User: How does this 84-residue minibinder sit on its target, a YolD-like protein from Paenibacillaceae?

Target: MMIPTEMQWNALLQRHATVTIHAKGQQVTGDLYNVTDEQVILIVPSKQDLFEVISRTDIDDISW

Starting design: DEELRRHLEELARALERSRSDASPAAKRRALEEVEELIRSGDYDDREFFAQLSARINNEFADDPVVQRALRRVTRAHVRRWRAQ

Predicted complex (target, then binder):
Amino acid sequence: MMIPTEMQWNALLQRHATVTIHAKGQQVTGDLYNVTDEQVILIVPSKQDLFEVISRTDIDDISW
Amino acid sequence: DEELRRHLEELARALERSRSDASPAAKRRALEEVEELIRSGDYDDREFFAQLSARINNEFADDPVVQRALRRVTRAHVRRWRAQ
Repeated sequence: MMIPTEMQWNALLQRHATVTIHAKGQQVTGDLYNVTDEQVILIVPSKQDLFEVISRTDIDDISW
Repeated sequence: DEELRRHLEELARALERSRSDASPAAKRRALEEVEELIRSGDYDDREFFAQLSARINNEFADDPVVQRALRRVTRAHVRRWRAQ
């Protein structure tokens, strides 16, 4: 898919969107908890709602 | 950051005490200390707690005591976040 623009990130954050992130050959699906300049933080249901922290520079693609 | 490292070090020390102590009462106290240390990160702010929680999950992945405490505290946090 694509990398969200900053405006798209903010819209996704506001609605607690579920996203799928491909990063460094791995795929993580979770609810968007926070986005900083360096990282994206997901709540991952498949990991019993634990947090997953993903470096923005590692992200190859995001679907939402 | 330096606060995350300090929290992780305190957690590691509490776990070491629980492992080296044969007494059931001391083990219960160490377990309570572990949960309290994790919960204290929840009082700071949402971003710090998420970073701490993810870090504990990774560094103590093989420790069932830590994982149980982490799951309890994180689940309560996530429930509050979802209710907003």

Model: All structures and outcomes here are computed predictions, untested by experiment. The binder lays helices 3 and 4 across the target's strands and neighboring loops. On helix 3, F49, A50, S53 and A54 gather around target F51. On helix 4, H77 hydrogen-bonds to target Y33, W81 rests against target H16, D31, L32, Y33 and I43, and R82 forms salt bridges with target D31 and D49.

User: What do R46P and T74V do to the binder?

Model: Together they are expected to enhance affinity, and this mutant becomes the incumbent, the design that further swaps build on. In helix 3, proline keeps arginine's packing against target Y33 but loses its backbone hydrogen bond. In helix 4, valine touches target L50, where threonine reaches both L50 and F51. Replacing a hydroxyl with a methyl may suit that nonpolar patch, but neither swap can be credited alone.

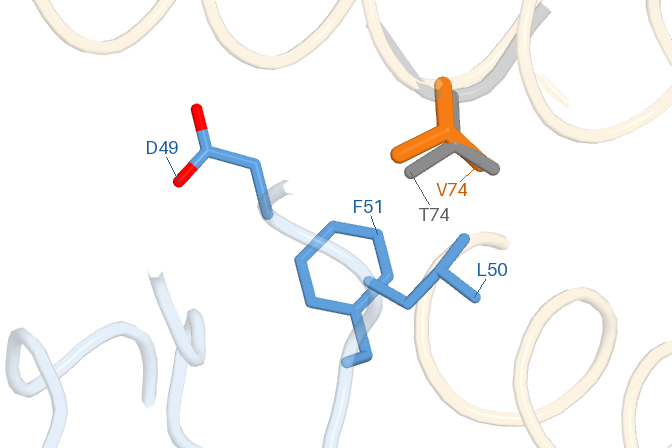
T74V is shown with the old side chain in gray, the new one in orange, and target D49, L50 and F51 in blue. Dashes in these pictures mark polar contacts in a single prediction; some don't hold up in repeat predictions, and the text doesn't count them.

User: What about P46D with Q51F?

Model: The calculation disfavors the pair. Aspartate adds hydrogen bonds to target Y33, while phenylalanine trades glutamine's hydrogen bond to target Q39 for packing against Q39, I41 and V53. Binder L70 also leaves target L50. The new contacts apparently fail to repay the losses.

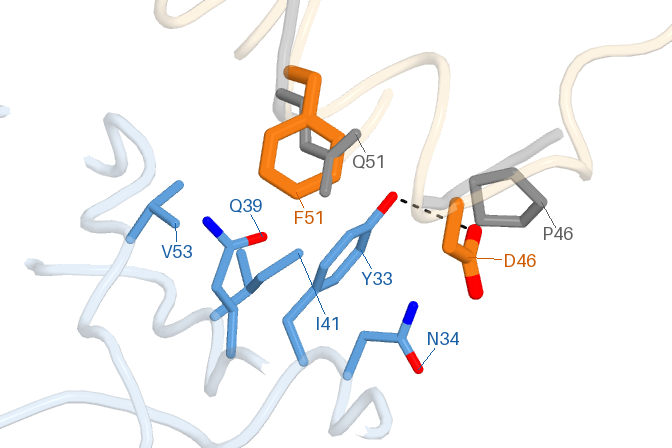
Q51F and P46D appear with target Y33, N34, Q39, I41 and V53.

User: And F49L with V78L?

Model: This mutant is expected to be a much weaker binder. In the incumbent, F49 meets target F51, and V78 lies against target I43 and D49. The leucine version cannot be placed reliably, so lost aromatic packing and crowding are only possible explanations.

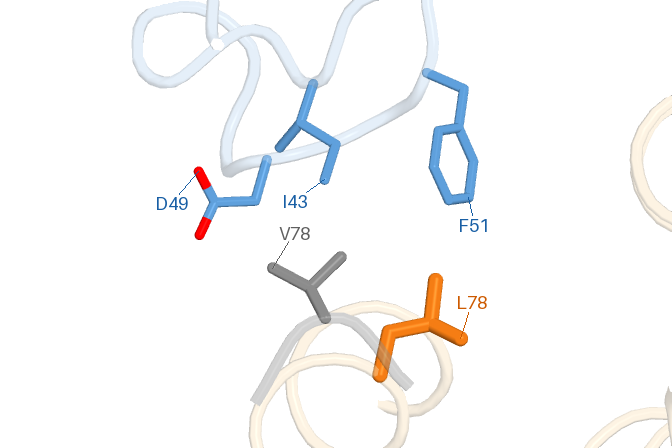
V78L is overlaid on the earlier pose beside target I43, D49 and F51.

User: How do R71E and R82K fare on helix 4?

Model: They are expected to reduce affinity. Glutamate only grazes target Q48, to which arginine hydrogen-bonds. Lysine keeps the salt bridge to target D49 but not D31, perhaps because its charged tip is narrower than arginine's. Binder W81 also loses target D31, and binder H77 shifts its packing from target Y33 to F51.

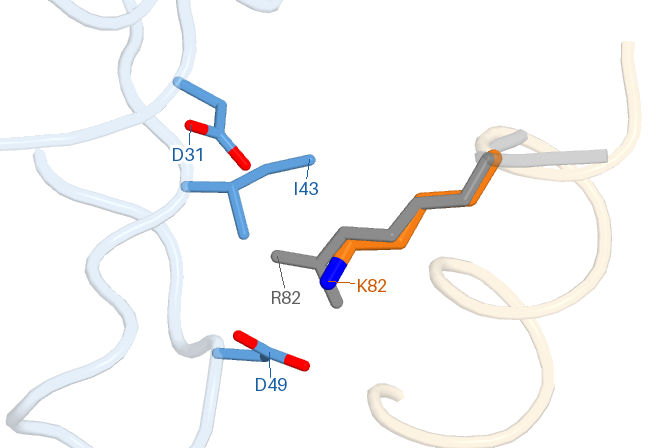
R82K is drawn with target D31, I43 and D49.

User: What happens with A50L and H77L?

Model: The pair is strongly disfavored by the calculation. Binder A50 nestles among target Y33, I41 and F51, and binder H77 hydrogen-bonds to that tyrosine. Leucine may be too bulky at the first site and cannot make the side-chain bond at the second, though there is no dependable pose to confirm either cause.

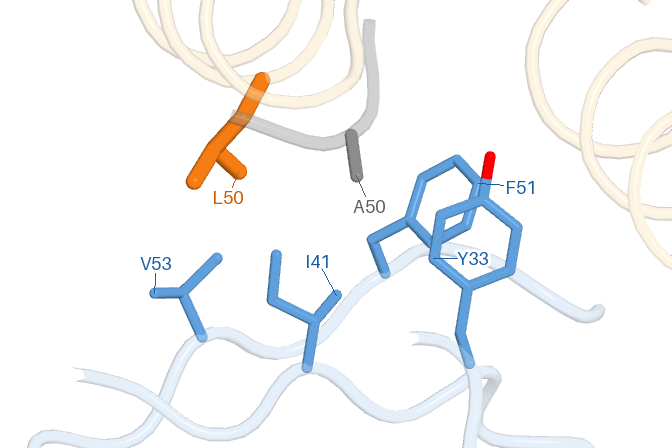
A50L is placed on the earlier pose among target Y33, I41, F51 and V53.

User: Does A61P, in a binder loop, matter?

Model: It is expected to give a weaker binder. Neither residue contacts the target steadily, yet binder E47, A50 and Q51 lose their respective contacts with target T36, Y33 and Q39, while binder P46 and R71 gain target N34 and L50. Proline's rigid backbone may shift how the helices sit.

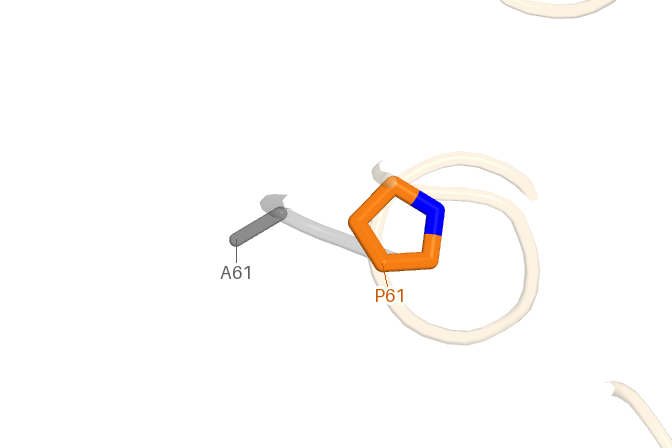
A61P is shown with no target residue close enough to draw.

User: What about R55D and N57R in helix 3?

Model: The calculation favors them, and both join the incumbent. Position 55 has no steady contact either way, but R57 lies against target L50, which asparagine only brushes. Arginine's long carbon chain may suit that leucine, although the charge reversal at 55 could also contribute. Binder P46 gains target N34, while binder A50, Q51 and L70 give up contacts with target Y33, Q39 and L50, respectively.

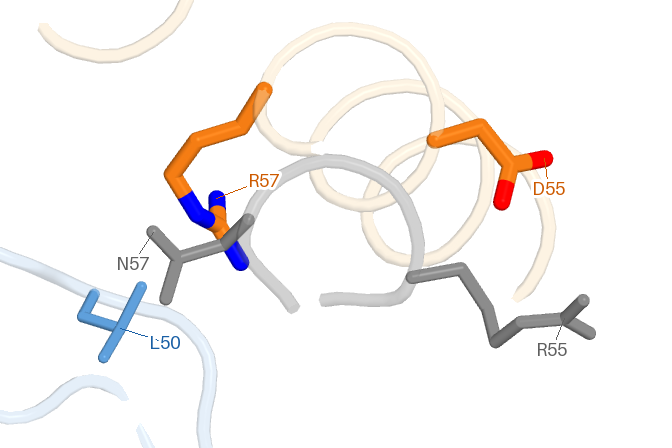
N57R and R55D appear with target L50.

User: And A54N alone?

Model: It is expected to enhance affinity and is carried forward. By now A54, in helix 3, has no steady target contact, whereas asparagine hydrogen-bonds to the backbone of target F51. Its short amide probably supplies a partner for an exposed polar group on that strand.

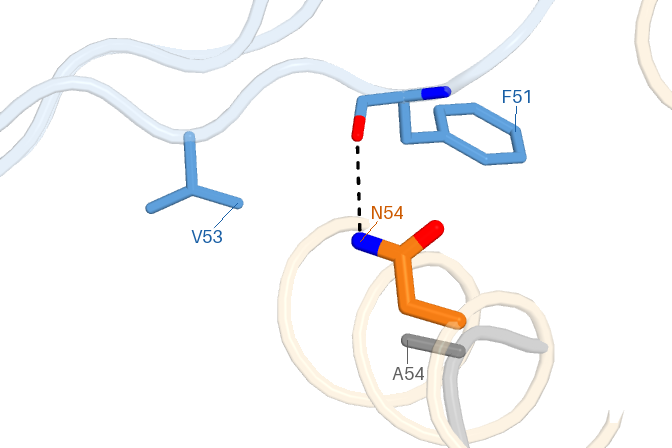
A54N is shown near target F51 and V53.

User: How does A50I do, one helical turn away?

Model: A much weaker binder is expected. Isoleucine keeps alanine's contacts with target I41 and F51 and adds Y33, but binder N54 loses its hydrogen bond. Binder V74, which touches target F51 in the current incumbent, loses that contact too. The extra bulk plausibly props the helices away from the strand.

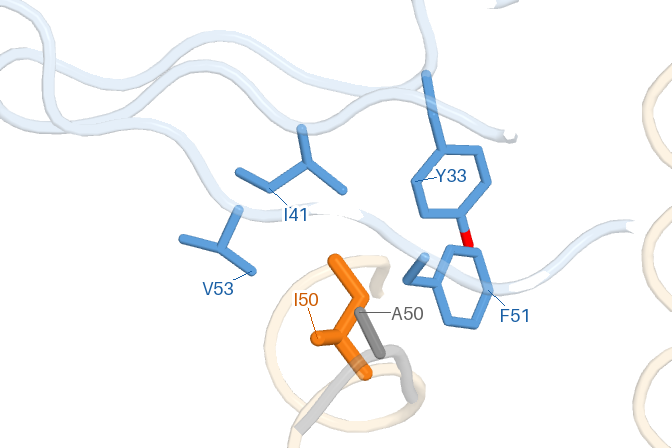
A50I is drawn among target Y33, I41, F51 and V53.

User: What does H77Y change?

Model: Expected affinity is about the same, so the incumbent keeps H77. Tyrosine preserves the hydrogen bond and packing with target Y33, suggesting that either polar ring serves. It also reaches target F51 as binder V74 loses it, and binder P46 gains a backbone hydrogen bond to target Y33.

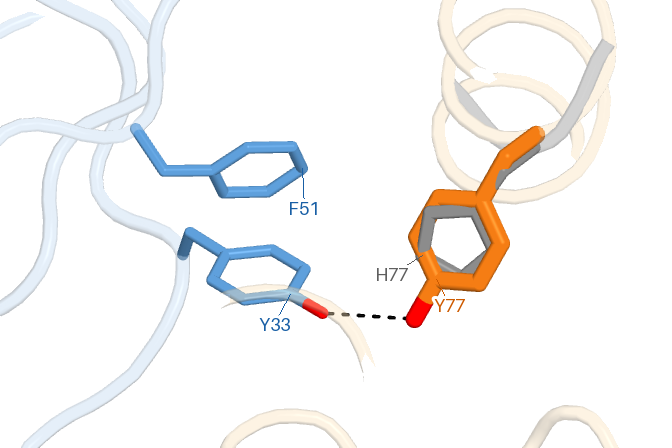
H77Y appears beside target Y33 and F51.

User: And P46K with E47M?

Model: The calculation has no clear preference, and the incumbent stays. Lysine retains proline's packing against target Y33 and N34 and adds a hydrogen bond to the Y33 backbone. Methionine keeps glutamate's contact with target T36 and extends to I41. This end of helix 3 seems to accept longer side chains without benefiting from them.

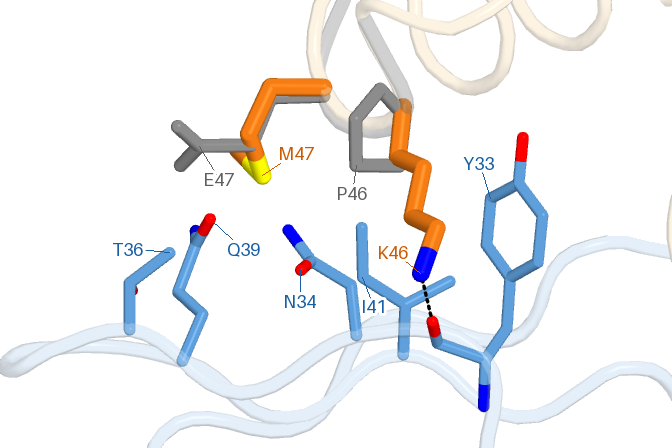
E47M and P46K are shown with target Y33, N34, T36, Q39 and I41.

User: What comes of N54S with D55R?

Model: They are expected to reduce affinity sharply. Serine loses asparagine's hydrogen bond to the target F51 backbone, perhaps for lack of reach, and binder P46 slips off target N34. Position 55 still makes no steady contact, but its return to a positive charge may share the blame.

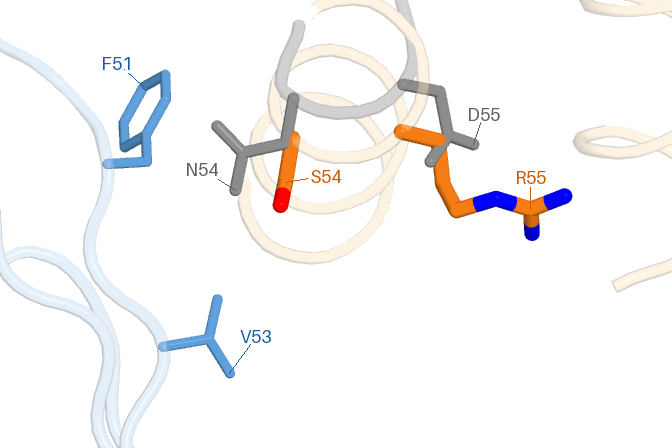
N54S and D55R are drawn with target F51 and V53.

User: How about E47Q and R82E?

Model: This mutant is expected to bind about as well as the incumbent and is not kept. Glutamine touches target T36 as glutamate does. E82 gives up arginine's salt bridges and puts a negative charge near target D31, while binder R57 gains a hydrogen bond to the backbone of target K47. The contacts don't readily explain why the apparent repulsion is tolerated.

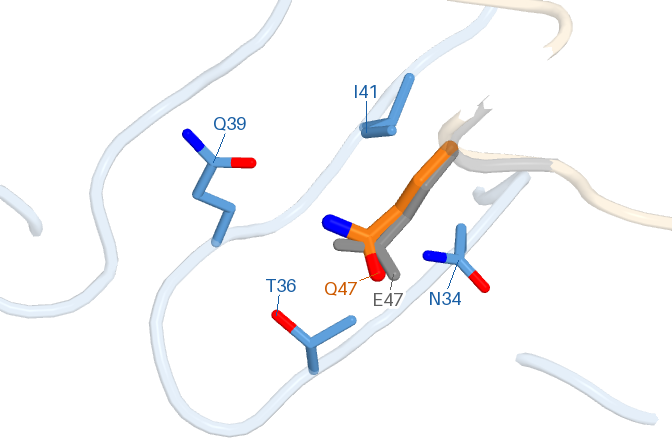
E47Q appears with target N34, T36, Q39 and I41.

User: What does W81Y do on helix 4?

Model: It is disfavored by the calculation. Tyrosine still lies against target H16, Y33 and I43, and it hydrogen-bonds to H16 and the L32 backbone, but tryptophan's packing against target D31 and L32 is gone. Broad coverage by the larger ring appears to be worth more here than added polar bonds.

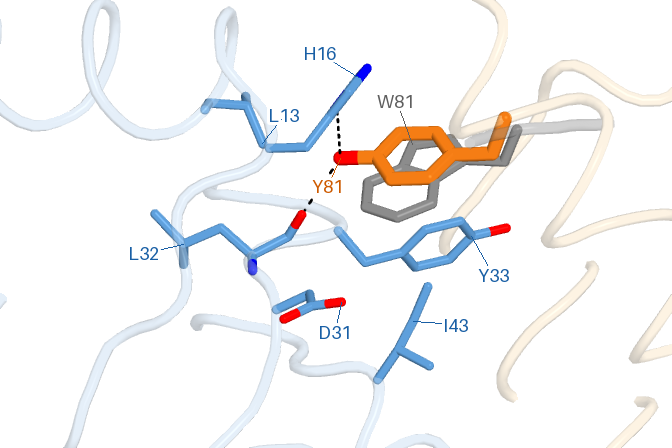
W81Y is shown with target L13, H16, D31, L32, Y33 and I43.

User: And P46S with R82F?

Model: Reduced affinity is expected. Serine keeps proline's packing and adds a hydrogen bond to target N34. Phenylalanine replaces the salt bridges with packing against target H16 and Y33 and a backbone hydrogen bond to H16. Binder R57 and W81 gain bonds to the target backbone, but binder A50, V78 and W81 lose target I41, D49 and H16, respectively, suggesting a shift to a poorer fit.

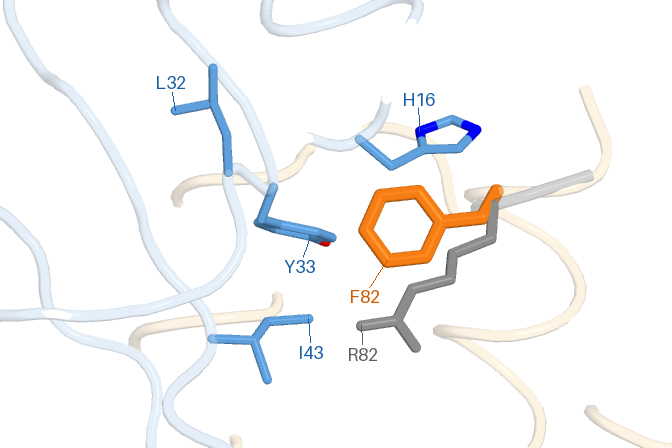
R82F is drawn with target H16, L32, Y33 and I43, with the old binder overlaid on the new pose.

User: What about A22G with N54I?

Model: The mutant is expected to be a weaker binder. Position 22, in a loop, has no steady target contact before or after. Isoleucine touches target F51, but its side chain cannot make asparagine's bond to the backbone, and binder P46 loses target N34. The missing bond is a plausible cause, though glycine may also loosen the loop.

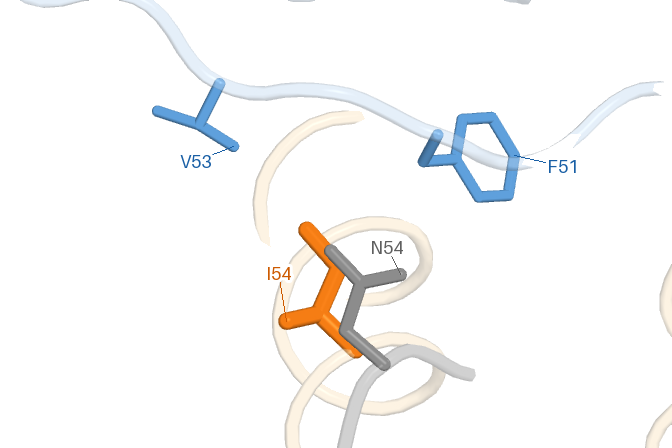
N54I appears near target F51 and V53.

User: How does R82H fare by itself?

Model: The calculation strongly disfavors it, and no reliable pose emerges. Histidine is shorter than arginine and mostly neutral, so it is a poor partner for target D31 and D49. Yet the mutant carrying E82 loses those salt bridges at no evident cost, so they alone cannot explain this result.

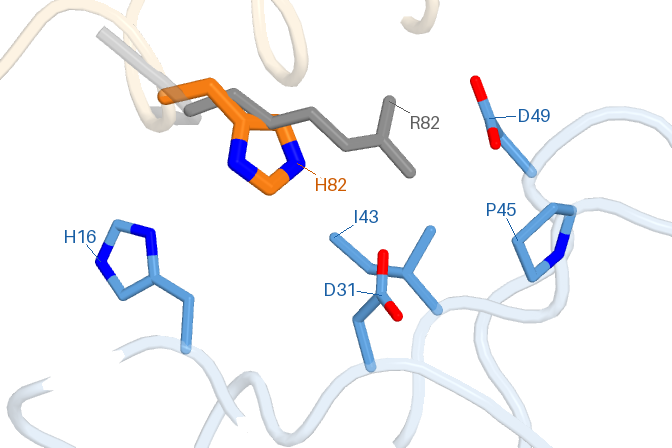
R82H is superimposed on the earlier pose with target H16, D31, I43, P45 and D49.

User: What do F49Y and S53K do in helix 3?

Model: A large drop in affinity is expected. Tyrosine loses phenylalanine's contact with target F51 and only skims target Y33. Lysine touches target F51 as serine does, and binder V78 gains that contact, but binder N54 loses its hydrogen bond. Either the added hydroxyl or the longer side chain could upset the close fit.

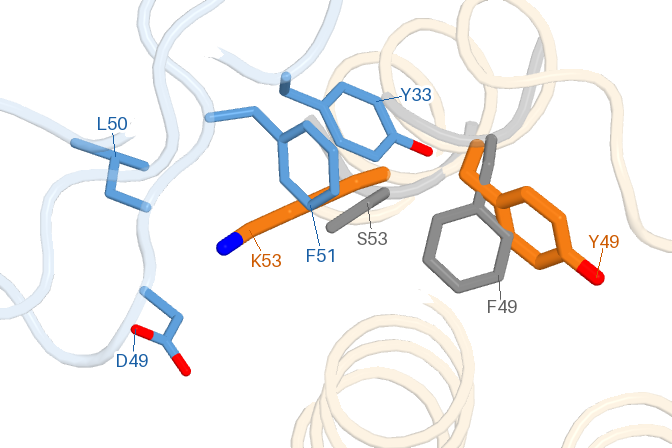
S53K and F49Y are shown with target Y33, D49, L50 and F51.

User: And E47V with R57N?

Model: These swaps are disfavored by the calculation. Valine only brushes target N34, T36 and I41, whereas the longer glutamate rests against T36. Asparagine still touches target L50, as arginine does, while binder V74 loses target F51. Shorter reach at either swapped position may contribute.

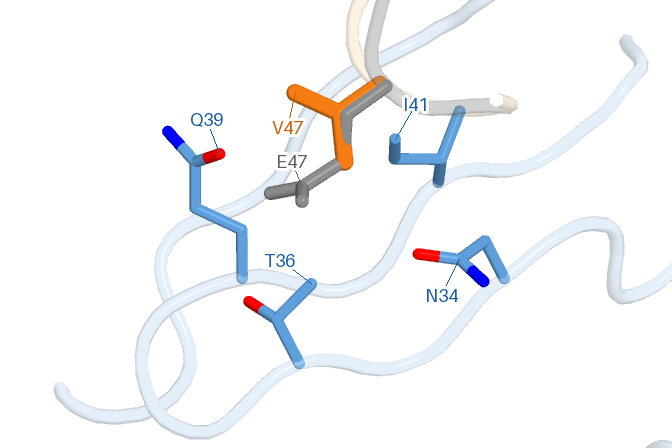
E47V is drawn with target N34, T36, Q39 and I41.

User: Which design comes out best overall?

Model: The incumbent carrying R46P, A54N, R55D, N57R and T74V is expected to be a much stronger binder than the start, and its interface is predicted with confidence.

Final design: DEELRRHLEELARALERSRSDASPAAKRRALEEVEELIRSGDYDDPEFFAQLSNDIRNEFADDPVVQRALRRVVRAHVRRWRAQ

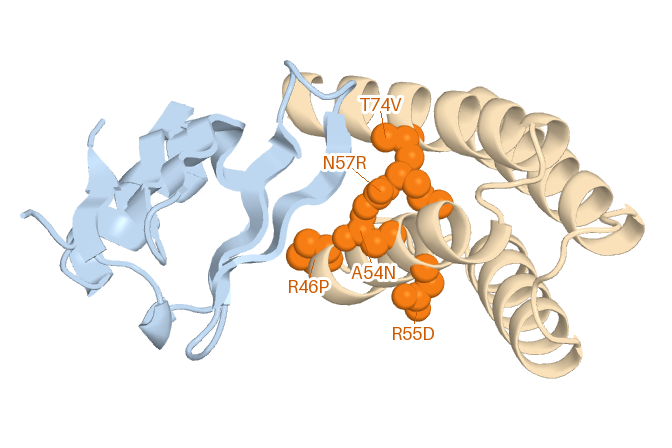
The whole final complex shows the target in pale blue, the binder in pale orange and the side chains that differ from the start as orange spheres.

User: What does this target want from a binder?

Model: The predictions favor a close fit around target F51, with phenylalanine at binder position 49, small residues at 50 and 53, and valine at 74. They favor asparagine at 54 to bond with the target backbone, the only gain traced to a single swap. Binder R57 covers target L50, though its benefit is seen only alongside D55.

On helix 4, they favor a hydrogen-bonding ring at 77 for target Y33, valine at 78 and a broad tryptophan at 81. Arginine is the best-supported choice at 82, facing target D31 and D49, although a positive charge is not strictly required. Binder positions 46 and 47 tolerate some variety.

The predictions argue against bulk at binder position 50, a smaller ring at 81, histidine at 82 and proline at 61. They also discourage swaps that add contacts at the expense of binder N54's hydrogen bond to the target backbone.